Student: A phenylalanine, beside a proline on a loop, stands out at this site on enoyl-CoA hydratase from Paracoccus.

The target sequence is: MNRTRAGLMIAVLILAACRFPTDPDHTAQSVEGGTLKVGALTPLETTDRTAVERIAAAFDADLRIIENDPHRLFAMLEEGSVQIVAGNIPEDTPFKSSVALTDPIGDLRLSGETKQRVLAVKQGENAFLIRVNRALARSAHE

The starting nanobody is: QVQLQESGGGLVQAGGSLRLSCAASGSIRSTDVMGWYRQAPGKQREFVAISWVEVTFYAGSVKGRFTISRDNAKNTVYLQMNSLEPEDTAVYYCNVFTTSGNYWGQGTQVTVSA

The two are predicted to dock like this:
Amino acid sequence: MNRTRAGLMIAVLILAACRFPTDPDHTAQSVEGGTLKVGALTPLETTDRTAVERIAAAFDADLRIIENDPHRLFAMLEEGSVQIVAGNIPEDTPFKSSVALTDPIGDLRLSGETKQRVLAVKQGENAFLIRVNRALARSAHE
Amino acid sequence: QVQLQESGGGLVQAGGSLRLSCAASGSIRSTDVMGWYRQAPGKQREFVAISWVEVTFYAGSVKGRFTISRDNAKNTVYLQMNSLEPEDTAVYYCNVFTTSGNYWGQGTQVTVSA
């Protein structure tokens, strides 16, 4: 048995079987060098604003903020009209079953309670989420 | 499971005021969403007001006239309706959205006569 041929055949089969999953909307590609549209549930507090500004910088993108109510903004997130929803989102939000949440970006004080503050991204945009979380972590170390 | 009971509806003349209340029978967290929706005869249910994470949101047609408030300790949400118009006539529904589900009340009728 030719080990060189067997090794090549195994490598070819592995590559053919390992298709990289792509984000359905290709969000990371569309934001890179373009515009990051952020839906804001409220005028962004410093922690939320700093986070989205750092994400935009990591994608070399212009930041565009669109304020609206939750019903409209989460619909826009699902449609891809905005890429992030921000503004006092707690990590234990009821919306967590319908969106992807970032790693915590800081604290959120609500009526004397302290919660973890997060951002929301469209479910299934996993490569985008990974890059977002990297941008948030890298910026925190500066 | 959360059960919701609306109260405070009724008949009022145009220009009048009503206050709706909705008591929840379950534990409601400060991070749960509470709100009011309405359905007029022959129309689809529409958003009126939401209270979430200490922020309030209103449909354009009620801004400046309606005020939502909530008391998390009492698991209760309120809708103060001022300057009522005949077009506000509808069944008003309380809504609570939690990590365990999306819950609706049975509704309370509000009728605004000209």

How does it sit on the site?

Tutor: Every structure and outcome here is a model's prediction, not a laboratory measurement. Numbering runs sequentially along each chain, without an antibody scheme. The binder's first recognition loop, CDR1, meets target Asp92 and Glu113. CDR2 reaches from target Leu41 and Pro70 to Leu110, and CDR3 rests against target Pro94 and that phenylalanine, Phe95. Each variant is made from and compared with the best design so far, the template.

Student: What does threonine 31 to isoleucine do in CDR1?

Tutor: It makes the design far less likely to bind, by the model. Thr31 nestles against target Pro90, Asp92 and Lys115 and hydrogen bonds to Asp92. With isoleucine, the binder cannot be placed reliably. Presumably a larger side chain with no hydroxyl suits this polar spot poorly.

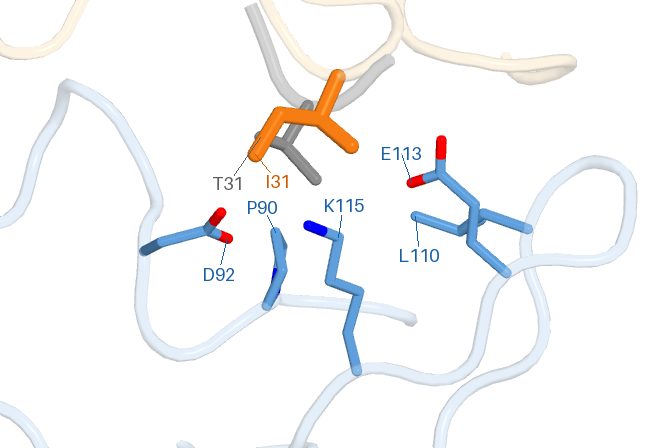
Threonine 31 to isoleucine is overlaid on the template's pose near target Pro90, Asp92 and Lys115, with the old side chain gray, the new one orange and target residues blue. These views use one predicted model apiece and draw its polar contacts as dashes; the description keeps to bonds found in a majority of the models.

Student: And arginine 29 to valine with glutamate 54 to threonine?

Tutor: The predicted effect is strongly negative. In CDR1, Arg29 loses its salt bridge and backbone hydrogen bond to target Asp92. In CDR2, Glu54 gives up contact with target Leu110 and hydrogen bonds to Ser111, while threonine bonds to target Asn88 instead. This variant alone cannot divide the blame.

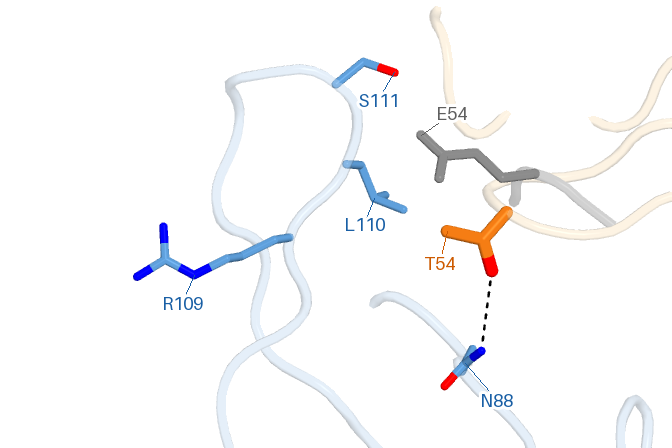
Glutamate 54 to threonine is shown with target Asn88, Leu110 and Ser111.

Student: What about valine 33 to phenylalanine, in CDR1?

Tutor: That is expected to be a weaker binder. Valine touches only target Phe95, and the ring adds Pro70 and Pro94. Despite other gains, binder Trp52 loses target Phe95, binder Phe57 loses target Leu41, and binder Thr31 loses its hydrogen bond. The ring may unsettle its neighbors.

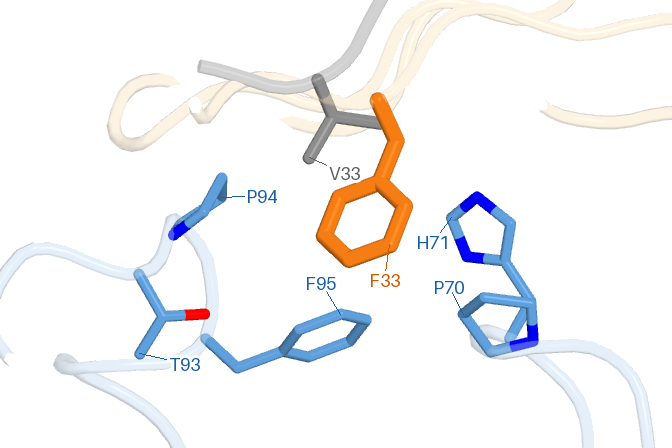
Valine 33 to phenylalanine appears beside target Pro70, Pro94 and Phe95.

Student: In CDR3, how does phenylalanine 97 to isoleucine fare?

Tutor: By the model, it is much less likely to bind. Phe97 lies against target Pro94 and Phe95. Isoleucine keeps Phe95 but trades Pro94 for His71, and binder Thr31 comes away from target Asp92. A flat ring probably covers this patch better than a branched chain.

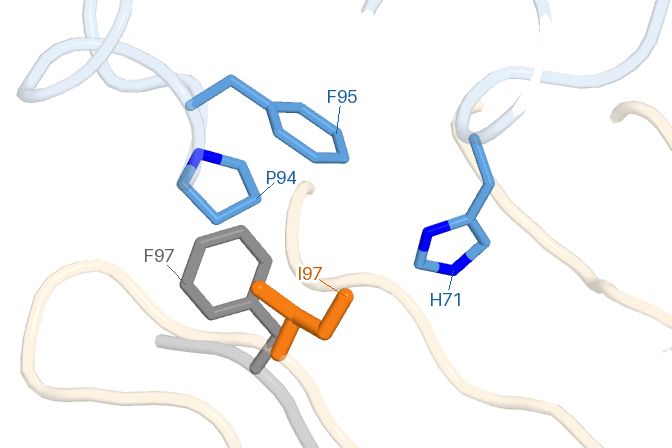
Phenylalanine 97 to isoleucine is drawn with target His71, Pro94 and Phe95.

Student: And tryptophan 52 to alanine, in CDR2?

Tutor: A much weaker binder is expected. Trp52 spans target Leu41, Pro70, Phe74 and Phe95, and with alanine no dependable arrangement emerges. A methyl group likely leaves too much of this hydrophobic surface uncovered.

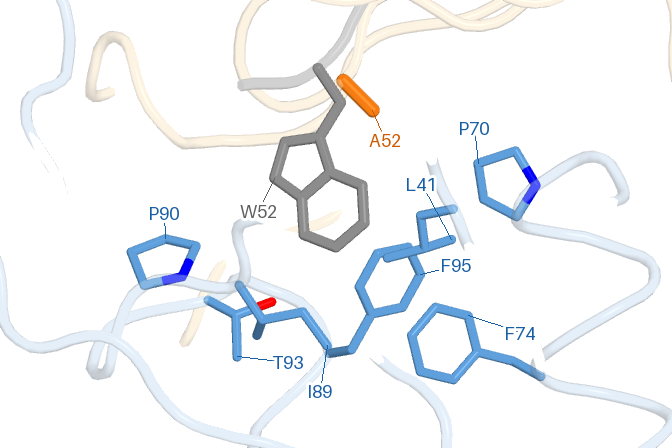
Tryptophan 52 to alanine is shown among target Leu41, Pro70, Phe74 and Phe95.

Student: What happens with serine 30 to alanine?

Tutor: The predicted effect is negative. This CDR1 serine hydrogen bonds to target Glu113, whereas alanine only grazes Ser111. Binder Thr31 also loses its bond to target Asp92. The result suggests that a hydrogen bond donor is useful opposite Glu113.

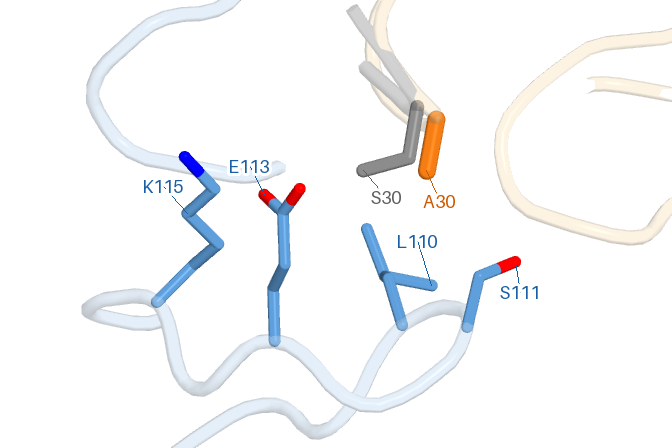
Serine 30 to alanine appears with target Ser111 and Glu113.

Student: And arginine 29 to glycine?

Tutor: The prediction is essentially unchanged, so the template stays. Glycine makes no lasting contact, and target Asp92 loses its bonds to binder Arg29 and Thr31. The salt bridge seems dispensable, perhaps because water competes for surface charges. That casts suspicion on the Glu54 edit in the earlier pair, though valine and glycine need not behave alike.

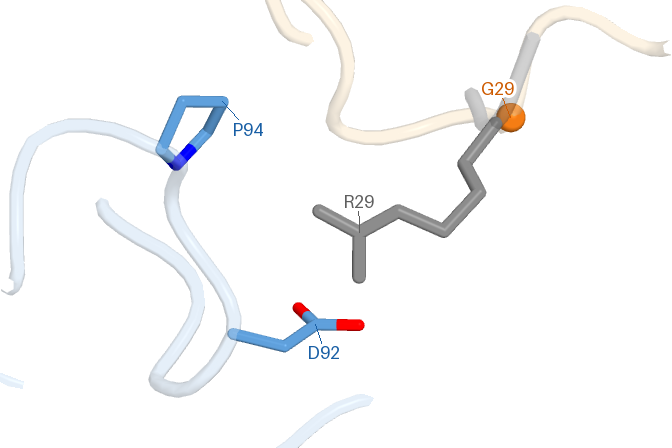
Arginine 29 to glycine is drawn near target Asp92 and Pro94.

Student: What does threonine 31 to serine give?

Tutor: A design that is more likely to bind, by the model, and it becomes the template. Serine keeps the hydrogen bond to target Asp92 and still touches Pro90 and Lys115, while binder Ser30 gains target Leu110. Keeping the hydroxyl without the methyl may ease a tight fit, which would also account for isoleucine's result.

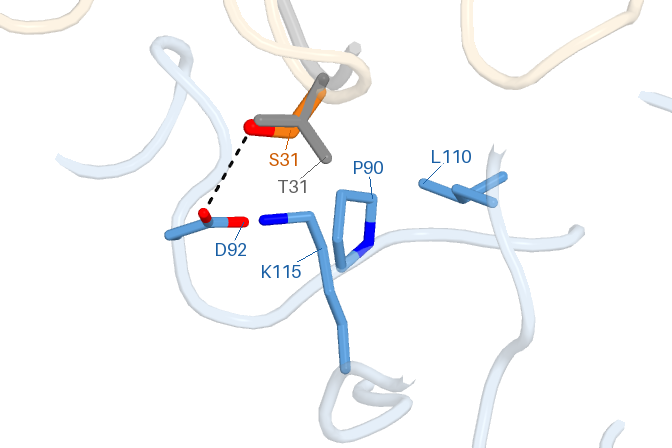
Threonine 31 to serine is shown with target Pro90, Asp92 and Lys115.

Student: How about valine 55 to glutamine, in CDR2?

Tutor: The predicted effect is neutral, and valine stays. Both side chains lean on target Thr42, and the amide finds no new partner.

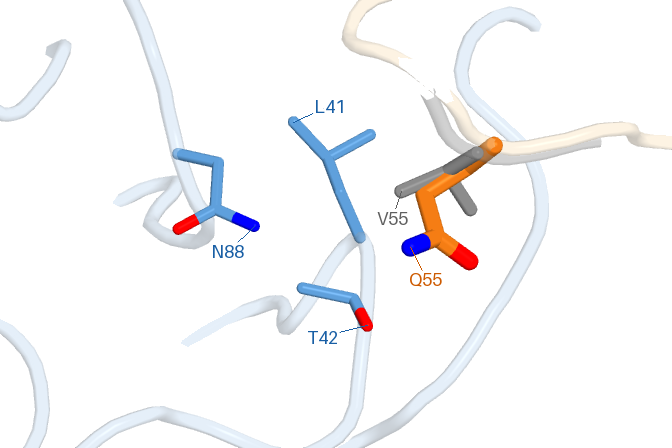
Valine 55 to glutamine appears near target Leu41, Thr42 and Asn88.

Student: And valine 33 to tyrosine?

Tutor: This is expected to be a stronger binder, and the edit is carried forward. Tyrosine extends the contact from target Phe95 to Pro70 and Pro94. Nearby contacts shift: binder Ile50 gains target Pro70, for instance, while binder Tyr37 loses a hydrogen bond to target His71. Phenylalanine reaches the same three residues yet fares worse, so coverage alone is no explanation. The hydroxyl or the template's new Ser31 could matter, but the contacts do not settle it.

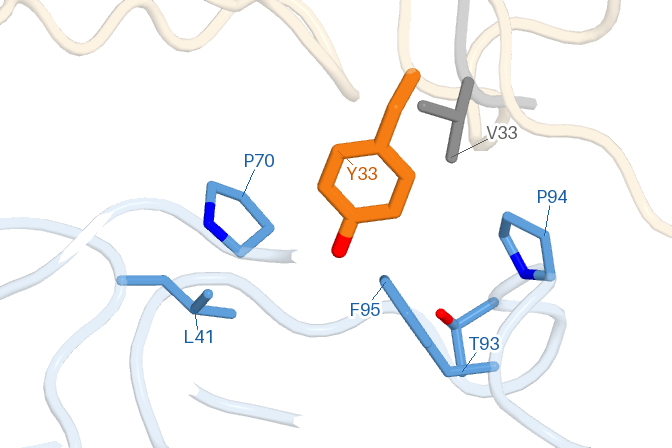
Valine 33 to tyrosine is drawn with target Pro70, Pro94 and Phe95.

Student: What about phenylalanine 97 to arginine?

Tutor: Binding is far less likely, by the model. In this template Phe97 touches target His71, Pro94 and Phe95, and arginine keeps only the latter two. Binder Trp52 gains contacts, but binder Ser30 loses target Glu113 and binder Tyr33 loses target Pro94. Together with isoleucine, this points to a need for the aromatic ring.

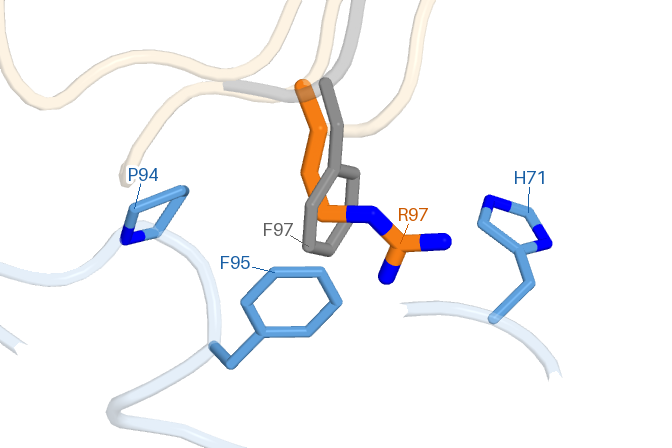
Phenylalanine 97 to arginine is shown beside target His71, Pro94 and Phe95.

Student: And valine 55 to arginine with phenylalanine 57 to valine?

Tutor: The predicted effect is positive, and both CDR2 edits enter the template. Val55 by now touches target Asn88. Arginine keeps that contact and adds a salt bridge to target Glu45 and a hydrogen bond to the backbone of Arg109, although it approaches the target's like-charged Arg117. Position 57 moves from target Asn68 and Asp69 to Thr42. Binder Ser31 also gains a bond to target Lys115, and binder Val53 reaches target Leu108. The new polar links plausibly help, but neither edit is tested alone.

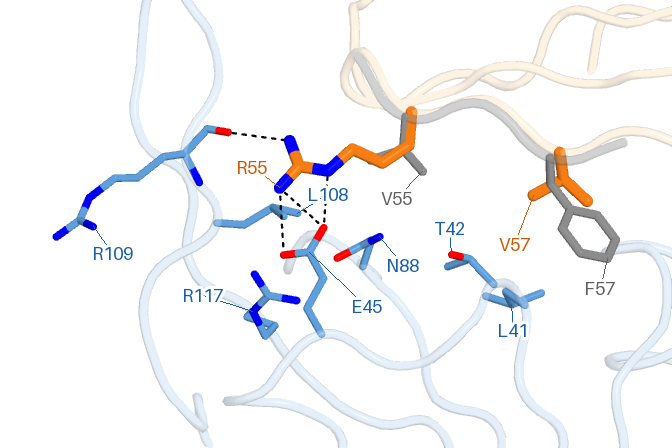
Valine 55 to arginine and phenylalanine 57 to valine appear with target Thr42, Glu45, Asn88, Arg109 and Arg117.

Student: What does serine 30 to arginine do?

Tutor: It leaves the design about as likely to bind, by the model, so serine stays. Arginine replaces the hydrogen bond to target Glu113 with a salt bridge, touches Leu110 and bonds to the backbone of Ser111, while binder Ser31 loses its bond to target Lys115. Either donor seems to serve Glu113, and the extra contacts bring no evident gain.

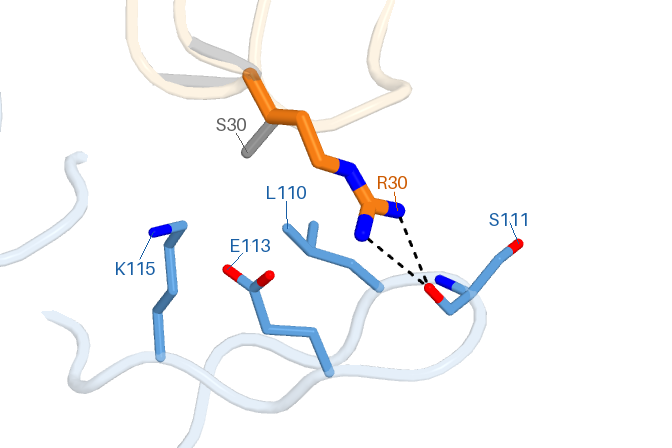
Serine 30 to arginine is drawn near target Leu110, Ser111 and Glu113.

Student: And arginine 29 to serine with tyrosine 33 to alanine?

Tutor: A far weaker binder is expected. In the template, Arg29 pairs with target Asp92 and Tyr33 covers target Pro70, Pro94 and Phe95, but the variant has no trustworthy placement. Since glycine is tolerated at 29 in an earlier template, losing the ring is the likelier cause, though it is not isolated.

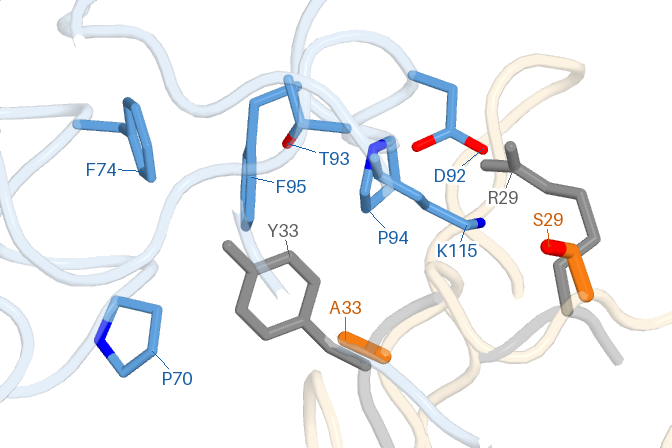
Arginine 29 to serine and tyrosine 33 to alanine are shown with target Pro70, Asp92, Pro94 and Phe95.

Student: What about tyrosine 33 to valine?

Tutor: The predicted effect is negative, so tyrosine remains. Valine holds target Phe95 but loses Pro70 and Pro94. Binder Ser31 also loses its bond to target Lys115, and binder Val53 leaves target Leu110. Tyrosine is thus favored over valine in two backgrounds.

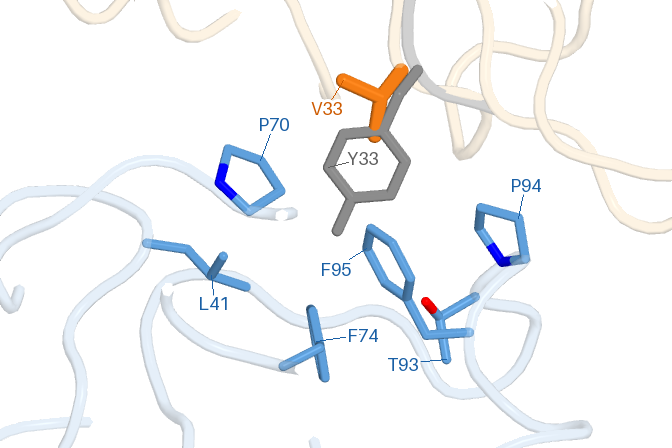
Tyrosine 33 to valine appears beside target Pro70, Pro94 and Phe95.

Student: And arginine 29 to serine with serine 31 to aspartate?

Tutor: That variant is much less likely to bind, by the model. Both original residues bond to target Asp92, and Ser31 also bonds to target Lys115. After the edits, the model settles on no convincing complex. Aspartate would put a negative charge beside Asp92 just as the arginine's positive charge disappears, so repulsion is plausible, but the edits are not separated.

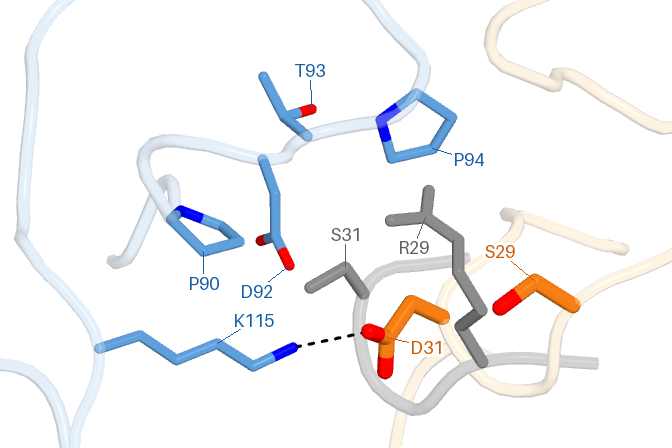
Arginine 29 to serine and serine 31 to aspartate are drawn with target Pro90, Asp92 and Lys115.

Student: Which design comes out best overall?

Tutor: The one carrying threonine 31 to serine, valine 33 to tyrosine, valine 55 to arginine and phenylalanine 57 to valine. It is far more likely to bind than the start, by the model, and its interface is predicted with confidence.

Its sequence is: QVQLQESGGGLVQAGGSLRLSCAASGSIRSSDYMGWYRQAPGKQREFVAISWVERTVYAGSVKGRFTISRDNAKNTVYLQMNSLEPEDTAVYYCNVFTTSGNYWGQGTQVTVSA

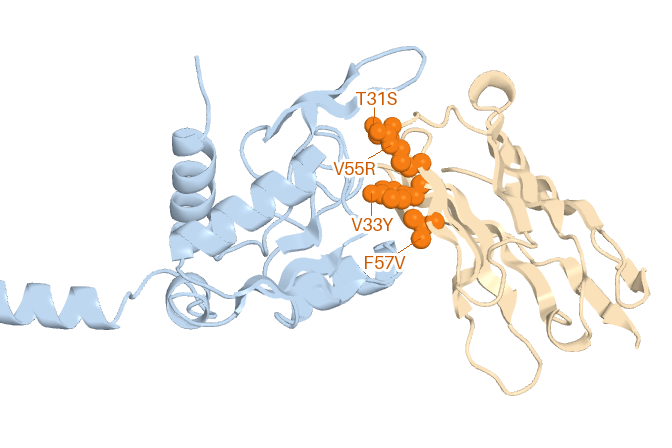
The whole final complex is shown with the target pale blue, the binder pale orange and the side chains that differ from the start as orange spheres.

Student: So what does this target want from a binder?

Tutor: The predictions favor aromatic side chains around target Pro70, Pro94 and Phe95, specifically binder Tyr33 and Phe97. They also favor keeping binder Trp52, which ends up against target Leu41 and Asn88. In CDR1, they prefer a small hydroxyl at 31 facing target Asp92 and a donor at 30 for target Glu113, while binder Arg29 appears less important. In CDR2, they favor Arg55, reaching target Glu45, together with Val57, and probably Glu54 for its bonds to target Ser111.

They disfavor alanine at 30 or 52, isoleucine or arginine at 97, and bulk or, probably, negative charge at 31. At 33, valine falls short of tyrosine, and phenylalanine should not be assumed to stand in for it.